User: The target is a bacterial PpiC domain-containing protein.

Target sequence: MEEIVKSTIPALILAGALCAPTLAQNQTAPAEKPDTPAAEERPSEEPDHIKVQHILIAFRGTLRGNKDVTRSMEEAKELAYQVLERAQQGEDFDALVKEYTNDQAPGIYAMANNGVTSAQGEYARGTMVGAFGNVGFVLEVGEIGIADFSTATSPFGWHIIKRIE

Starting binder, a minibinder: MENIELLKKIIEKFEDELKYILKVGKEELGGISKEDLINFIFWQMRSAIFQYDEDIFYMFTDEEIREVAKEFVESQ

Predicted complex (target, then binder):
């Protein structure tokens, strides 16, 4: 039994991405709470709200010392693109999530775009890893894309992302 | 100010894990810039704090966590 090693939180990535402060907690709201995002103006084609489902393909060292993930970075890249191809060819995405994800299943996240008030159960785009928004907000509903590993925007590995709403 | 000191105390509980992650990150990511390494460690710290205590996690801003991550990377 590897309980100690496997105490890695299933919601680790979710939680890390999640740590969205509630709007009620936003103590910076008073002064220069910007509508400064208006100066950063979102592309006009992006939706205000999306829902995505994802598969995380992690590699050694990216899940806070979780030693059950032993694949190298190169192996994770190869696997991620294999899984992406299968998903894009129409395999059951829920089943692929259960088989491959190093995050939690079902891996579903609702997001509000920058400058949009988050509804109950939604995460503000800016509080999540950048990869979710950078890929998710440019997908059509039903479309599947991939976020490559990046220390800044996708620090836990590759994400195969399906927009489901 | 007091949040940063509390944050550092919490991070001390994960110091060995974070040193391991830093080591593996340098090995896997060869040639990584200091800025990118700080970003990588920031996300790992953020995750560790949340796992440690969800209620305490919400006491910290991402800016505060990133500052501690920067200090950690620079001290290694």
């Amino acid at each position: 039994m590897e309980e100690i090693v496997k105490s890695t939180i299933p919601a680790l990535i979710l939680a890390g991405a999640l740590c969205a402060p509630t709007l009620a907690q936003n103590q910076t709201a008073p002064a220069e709470k910007p509508d400064t995002p208006a100066a950063e103006e979102r592309p006009s084609e992006e939706p205000d709200h999306i829902k995505v489902q994802h598969i995380l393909i992690a590699f050694r060292g990216t899940l806070r010392g979780n030693k059950d993930v032993t694949r190298s970075m190169e192996e994770a890249k190869e696997l991620a693109y294999q899984v992406l191809e299968r998903a894009q060819q129409g395999e059951d995405f829920d089943a692929l999530v259960k088989e491959y994800t190093n995050d939690q299943a079902p891996g579903i996240y609702a997001m509000a775009n920058n400058g949009v008030t988050s509804a109950q159960g939604e995460y503000a785009r800016g509080t999540m890893v950048g990869a979710f928004g950078n890929v998710g907000f440019v997908l059509e509903v039903g479309e599947i894309g991939i976020a490559d590993f990046s220390t800044a925007t996708s620090p836990f590995g590759w994400h195969i992302i399906k927009r489901i709403e | 100010m007091e949040n940063i000191e509390l944050l550092k105390k919490i991070i001390e509980k994960f110091e060995d894990e974070l040193k391991y992650i830093l080591k593996v990150g340098k090995e896997e990511l060869g040639g990584i810039s200091k800025e990118d390494l700080i970003n990588f460690i920031f996300w790992q710290m953020r995750s560790a704090i949340f796992q440690y205590d969800e209620d305490i996690f919400y006491m910290f801003t991402d800016e505060e966590i990133r500052e501690v991550a920067k200090e950690f990377v620079e001290s290694q």

All structures and binding outcomes here come from computational prediction, and none has been measured in an experiment.

The first trial puts methionine in place of Glu28 and valine in place of Leu29, in the binder's first helix. What happens?

Reply: The pair is predicted to weaken binding. Glu28 forms a salt bridge with the target's Arg60 and a hydrogen bond to its Met73 backbone. Methionine cannot keep these and lies against the target's Phe149 and Thr151 as the binder shifts. The shorter Val29 loses leucine's contact with target Met73 and Phe149. The starting design remains the running best.

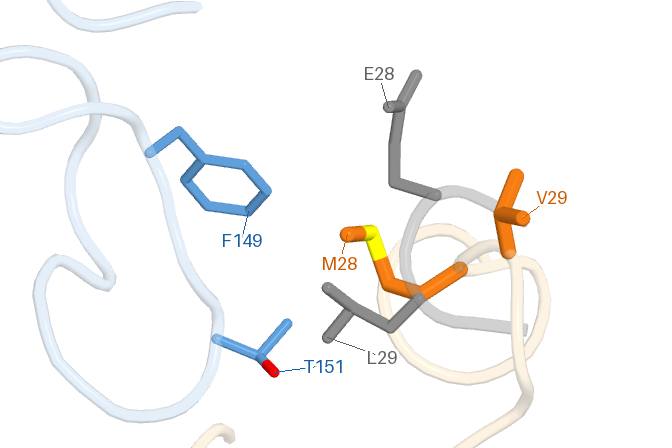
Methionine in place of Glu28 and valine in place of Leu29 near target Phe149 and Thr151, with the old binder overlaid on the new pose; old side chains are gray, new ones orange and target residues blue. In every panel, a dashed line is a polar contact in that particular model; only those that persist from model to model count as bonds in the text.

User: What about methionine in place of Glu28 with leucine in place of Glu17, on the same helix?

Reply: This is predicted to weaken binding greatly, and no reliable bound arrangement emerges. Binder Glu17 pairs with the target's Arg64, as Glu28 does with its Arg60. Leaving both arginines without those acidic partners is a plausible cause. The swaps are dropped.

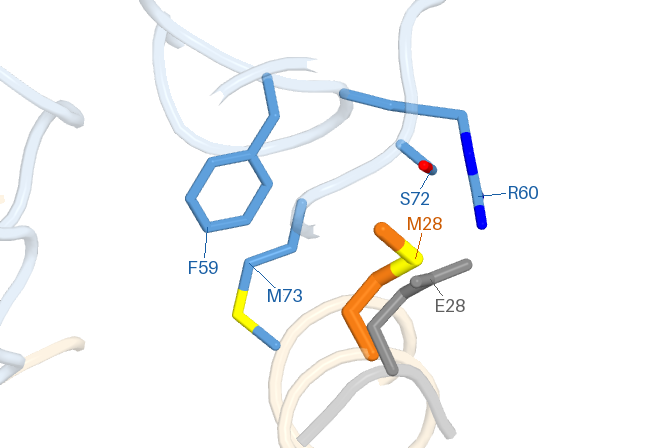
Methionine in place of Glu28, with target Phe59, Arg60, Ser72 and Met73.

User: And proline in place of Phe40 in the second helix, with tyrosine in place of Phe57 in the third?

Reply: Predicted binding is far weaker, with the binder's placement uncertain, so neither stays. Phe40 rests against the target's Thr62, Phe149 and Thr151, while Phe57 only grazes its Cys19. Proline removes a broad ring and tends to break helices, making it the likelier culprit, though it is not tested alone.

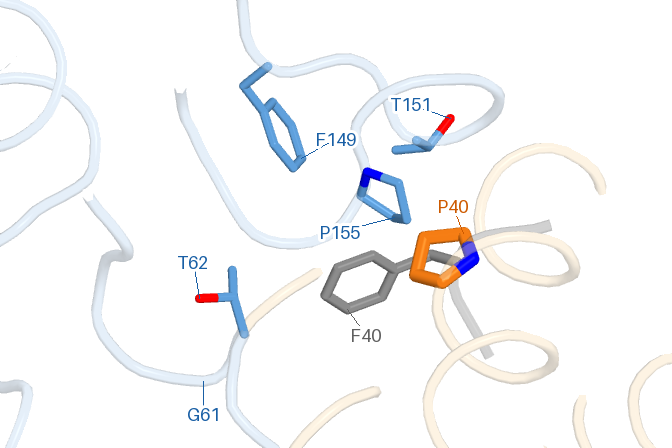
Proline in place of Phe40, overlaid on the earlier pose near target Thr62, Phe149 and Thr151.

User: Next is serine in place of Ile21 in the first helix, with tryptophan in place of Phe57.

Reply: These swaps are predicted to strengthen binding, and they enter the running best. Ile21 leans on the target's Arg64, whereas the small, polar serine hydrogen-bonds to its Gly61 backbone. Binder Tyr20 also reaches that glycine, and binder Ser47 bonds to Arg64. Trp57 has no consistent target contact here. The new hydrogen bonds may explain the gain, but neither swap is isolated.

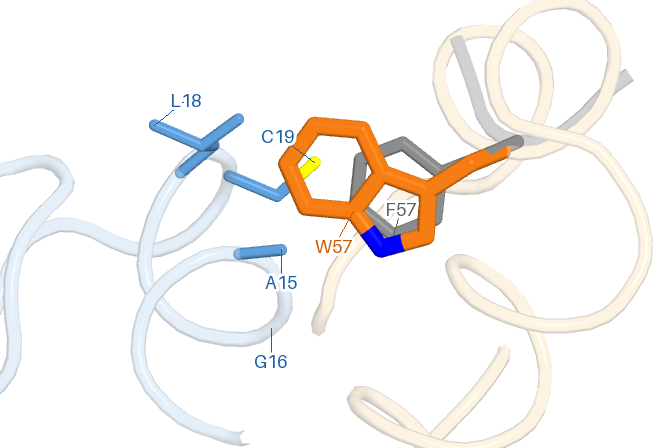
Tryptophan in place of Phe57, with target Ala15, Gly16, Leu18 and Cys19.

User: How do glutamate in place of Phe14 and phenylalanine in place of Glu28 fare, both in the first helix?

Reply: They are predicted to weaken binding sharply and are discarded. Glu14 trades phenylalanine's packing on the target's Arg64 for a salt bridge. Phe28, however, merely brushes target Met73, giving up glutamate's bonds to that residue and Arg60. The binder shifts, and its Ser47 loses Arg64. The added salt bridge apparently cannot cover these losses.

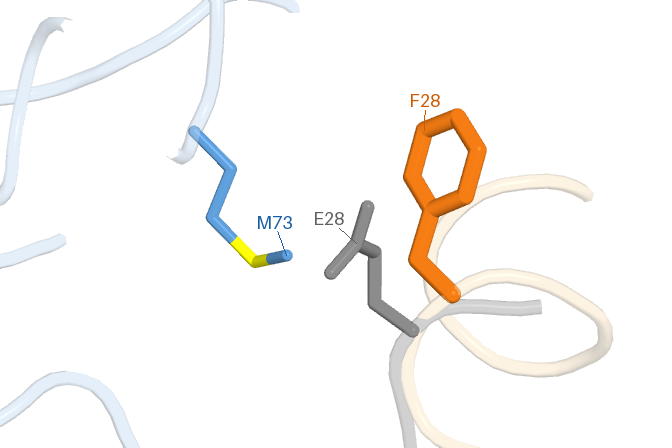
Phenylalanine in place of Glu28 near target Met73, with the old binder overlaid on the new pose.

User: What of arginine in place of Glu28, plus glutamine in place of Phe42 in the second helix?

Reply: A large loss of binding is predicted, with no trustworthy complex, so the running best stands. Arginine brings positive charge where glutamate pairs with the target's Arg60, probably causing repulsion. Phe42 has no regular target contact, though replacing it could disturb the binder's own fold.

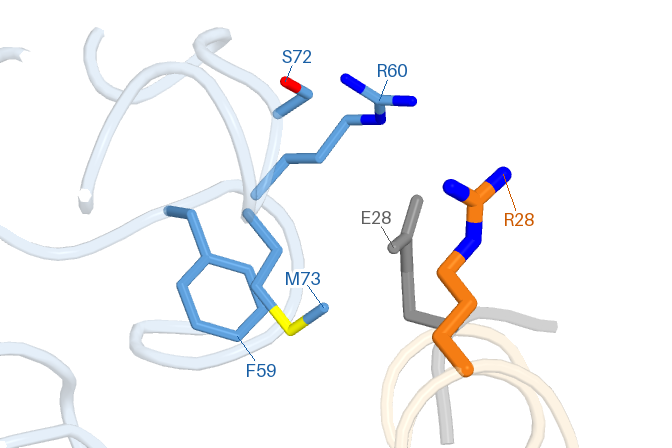
Arginine in place of Glu28, with target Phe59, Arg60, Ser72 and Met73.

User: Now aspartate in place of Ser47 in the second helix, and serine in place of Glu63 in the fourth?

Reply: The combination is predicted to strengthen binding and becomes the running best. Asp47 turns serine's hydrogen bond with the target's Arg64 into a salt bridge and touches its Ala17. Binder position 63 makes no lasting contact before or after. An acid suits an arginine neighbor, but the binder also moves and both swaps come together, so the cause is uncertain.

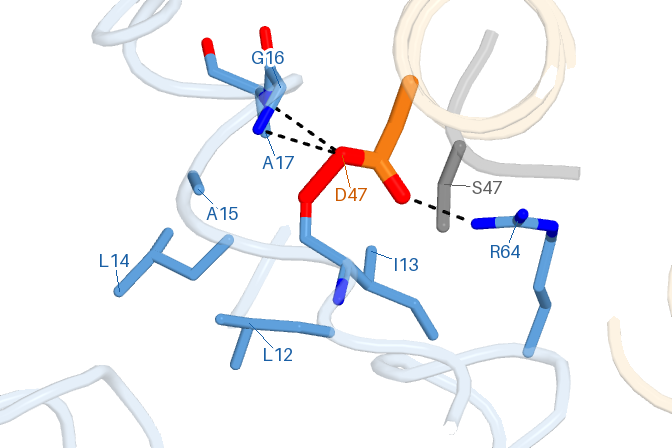
Aspartate in place of Ser47, with target Ala17 and Arg64.

User: Suppose leucine goes in place of Asp53, in a loop, and alanine in place of Glu54, starting the third helix?

Reply: That is predicted to weaken binding, and both are left behind. Neither original residue holds the target, nor does Leu53. Ala54 meets the target's Gln25, and the shifted binder gains contacts with target Thr22 and Thr151. These contacts do not explain the decline.

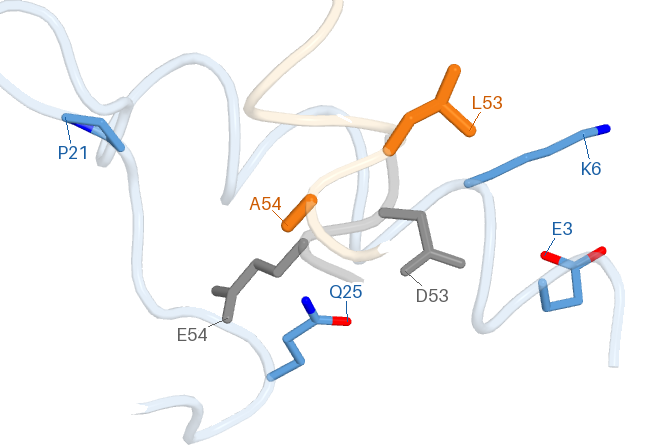
Alanine in place of Glu54 and leucine in place of Asp53, with target Glu3, Lys6, Pro21 and Gln25.

User: What follows from lysine in place of Val24 in the first helix, with asparagine in place of Asp47?

Reply: Predicted binding is about the same, so the running best is unchanged. Lys24 keeps valine's packing on the target's Arg60 and Gly61, despite bringing like charges together. In a shifted pose, Asn47 touches target Ala11 and holds Arg64 through a hydrogen bond, suggesting that a salt bridge is optional there.

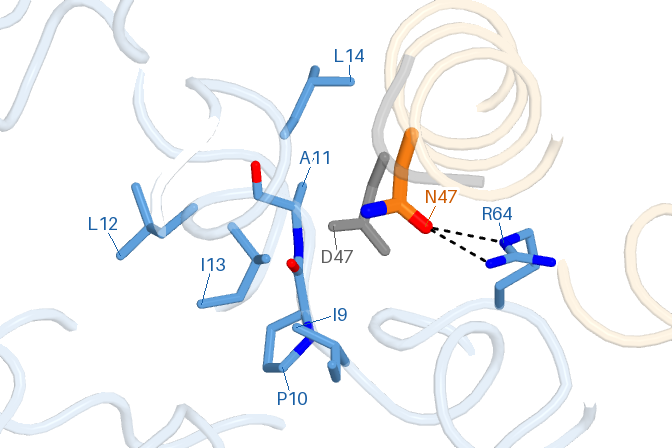
Asparagine in place of Asp47, with target Ala11 and Arg64.

User: And leucine in place of Gly25 in the first helix, with valine in place of Phe60 in a loop?

Reply: Together they are predicted to strengthen binding greatly, giving a new running best. Neither old residue has a steady target contact. Leu25 nestles against the target's Phe59 and Phe149, and the backbone of Val60 bonds to its Lys33. As the binder settles differently, its Glu27 pairs with target Arg60 and its Asp36 bonds to Thr151. Covering aromatic rings with a hydrophobic side chain plausibly helps, though the swaps share the credit.

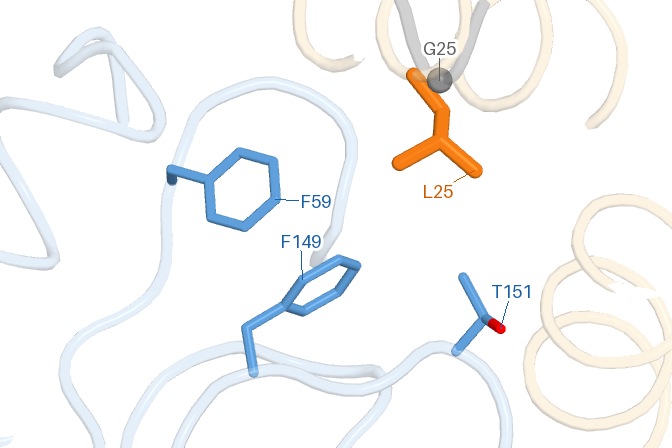
Leucine in place of Gly25, with target Phe59, Phe149 and Thr151.

User: Then comes tryptophan in place of Tyr20 in the first helix, with proline in place of Glu54.

Reply: Little change in binding is predicted, and neither is kept. The larger Trp20 presses on the target's Gly61 and Lys67, which tyrosine only skims. Pro54 loses a faint contact with target Gln25, and binder Leu25 and Phe50 slip off target Phe149 and Ala17, respectively. Gains and losses may cancel.

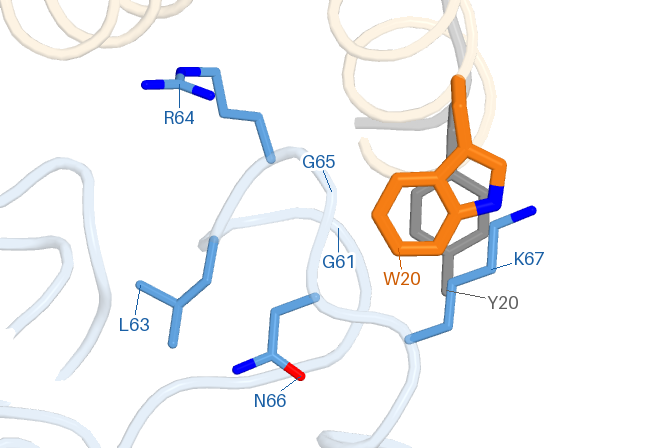
Tryptophan in place of Tyr20, with target Gly61 and Lys67.

User: What about alanine in place of Val24, with asparagine in place of Asp47?

Reply: Predicted binding holds level, and the running best stays. The smaller Ala24 keeps the target's Arg60 but loses Gly61. Asn47 gives up aspartate's contacts with target Ala17 and Leu18 while still hydrogen-bonding to Arg64. Again, a neutral polar partner seems sufficient there.

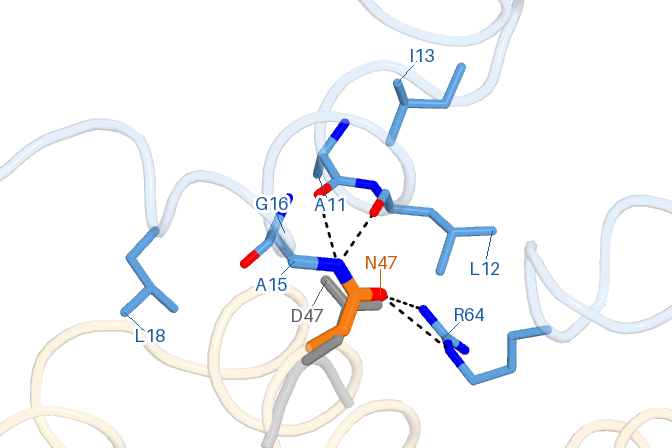
Asparagine in place of Asp47, with target Leu18 and Arg64.

User: How about arginine in place of Leu25, and tyrosine in place of Phe50 in the second helix?

Reply: This pair is predicted to weaken binding severely and is set aside. Arg25 retains the target's Phe149 but loses Phe59, and binder Glu27 parts from target Arg60. Tyr50 keeps target Pro21 while exchanging Ala17 for Thr22. A positive charge probably suits the aromatic patch near Arg60 poorly, although tyrosine may contribute.

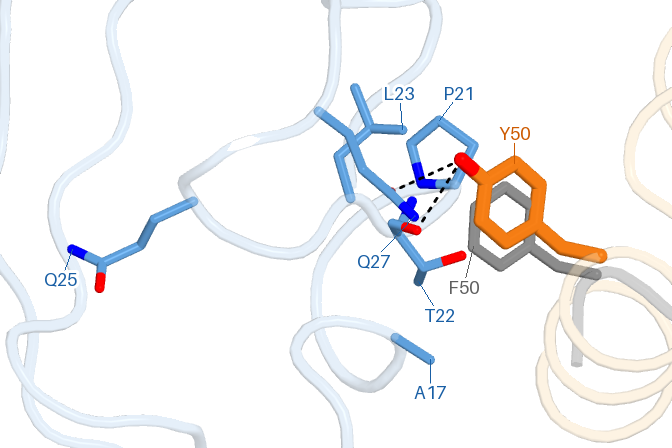
Tyrosine in place of Phe50, with target Ala17, Pro21 and Thr22.

User: And methionine in place of Leu29, with arginine in place of Met59 in the third helix?

Reply: They leave predicted binding essentially unchanged and are not carried forward. Methionine, also hydrophobic, covers the target's Met73 and Phe149 as leucine does. Arg59 loses only a glancing contact with target Pro34.

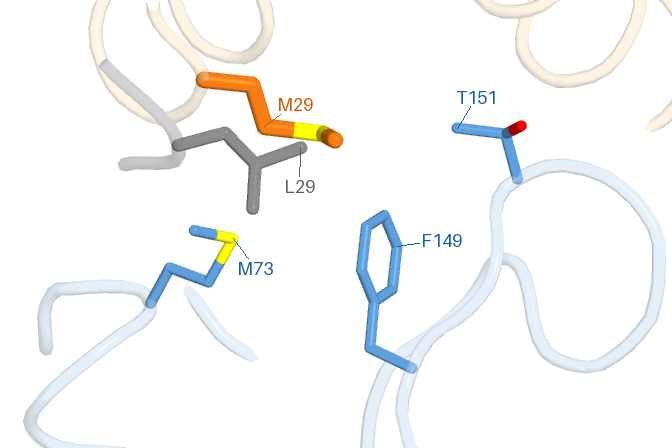
Methionine in place of Leu29, with target Met73, Phe149 and Thr151.

User: What happens with asparagine in place of Val24, and aspartate in place of Gln51 in the second helix?

Reply: No clear difference in binding is predicted, so the running best holds. Asn24 still lies against the target's Arg60 and Gly61. Asp51 converts glutamine's hydrogen bond with target Arg64 into a salt bridge, but the binder's Glu27 loses its own with Arg60, and packing on target Phe59 and Phe149 thins. These changes may offset each other.

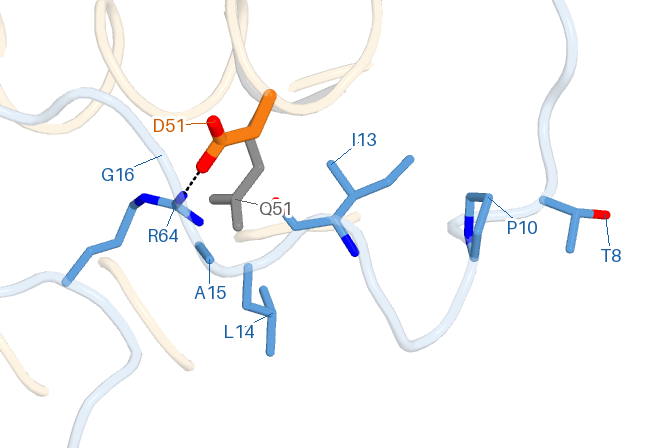
Aspartate in place of Gln51, with target Arg64 and the stretch from Ile13 to Gly16.

User: What about leucine in place of Glu28, with methionine in place of Tyr52 in the second helix?

Reply: The swaps are predicted to weaken binding substantially and are dropped. Leu28 touches only the target's Phe59, forfeiting glutamate's bonds to Arg60 and the Met73 backbone. Binder Glu27 loses Arg60 too, and Met52 lacks tyrosine's contact with target Ile4. Losing the acid at 28 is the likelier cause, given the earlier trials there.

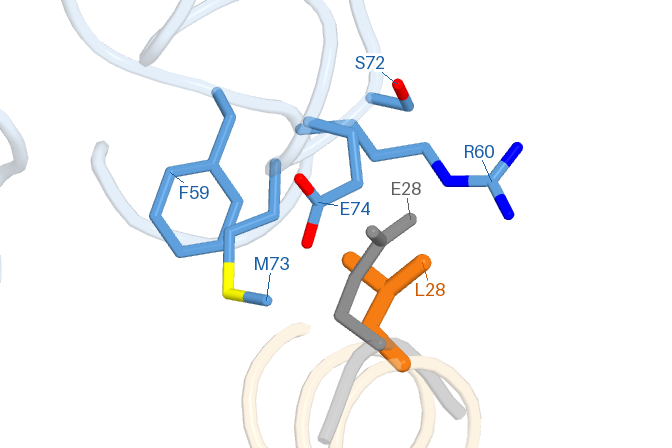
Leucine in place of Glu28, with target Phe59, Arg60, Ser72 and Met73.

User: And arginine in place of Lys13 in the first helix, with glutamine in place of Leu29?

Reply: Predicted binding stays much the same, and neither is adopted. Binder positions 13 and 52 both lose the target's Ile4, suggesting that contact matters little. Gln29 keeps target Met73 but not Phe149, so a polar side chain seems tolerable if it still reaches the methionine.

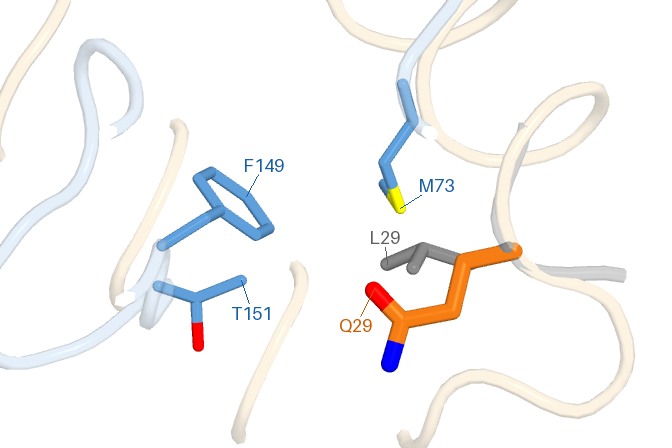
Glutamine in place of Leu29, with target Met73, Phe149 and Thr151.

User: Which design is best overall, and what does this target want?

Reply: The best carries Ser21, Leu25, Asp47, Trp57, Val60 and Ser63. It is predicted to bind far more strongly than the starting design, with a confidently modelled interface.

Final sequence: MENIELLKKIIEKFEDELKYSLKVLKEELGGISKEDLINFIFWQMRDAIFQYDEDIWYMVTDSEIREVAKEFVESQ

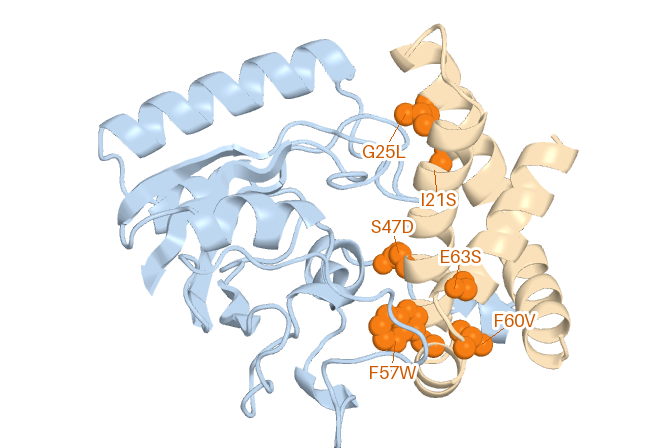
The whole final complex, with the target pale blue, the binder pale orange and side chains that differ from the start as orange spheres.

The predictions favor glutamate at binder position 28, pairing with the target's Arg60 and bonding to its Met73 backbone. Every variant replacing it fares worse, though each includes another swap. They also favor acidic or polar partners for target Arg64, supplied by binder Glu17, Gln44, Asp47 and Gln51, and a small hydrogen-bonding residue at 21 beside target Gly61. Extra charge at 47 or 51 shows no clear advantage over an amide.

For packing, they favor hydrophobic Leu25 against target Phe59 and Phe149, a side chain at 29 that reaches target Met73, and Phe40 against target Thr62 and Thr151. Binder Trp43 sits on target Val129 and Pro155, and binder Trp57 and Val60 meet target Lys33, though their individual contributions are untested. Position 24 accepts small, polar or charged residues.

The predictions argue against hydrophobic or basic residues at binder position 28 and, more tentatively, against arginine at 25, proline at 40 and removing both acids at 53 and 54.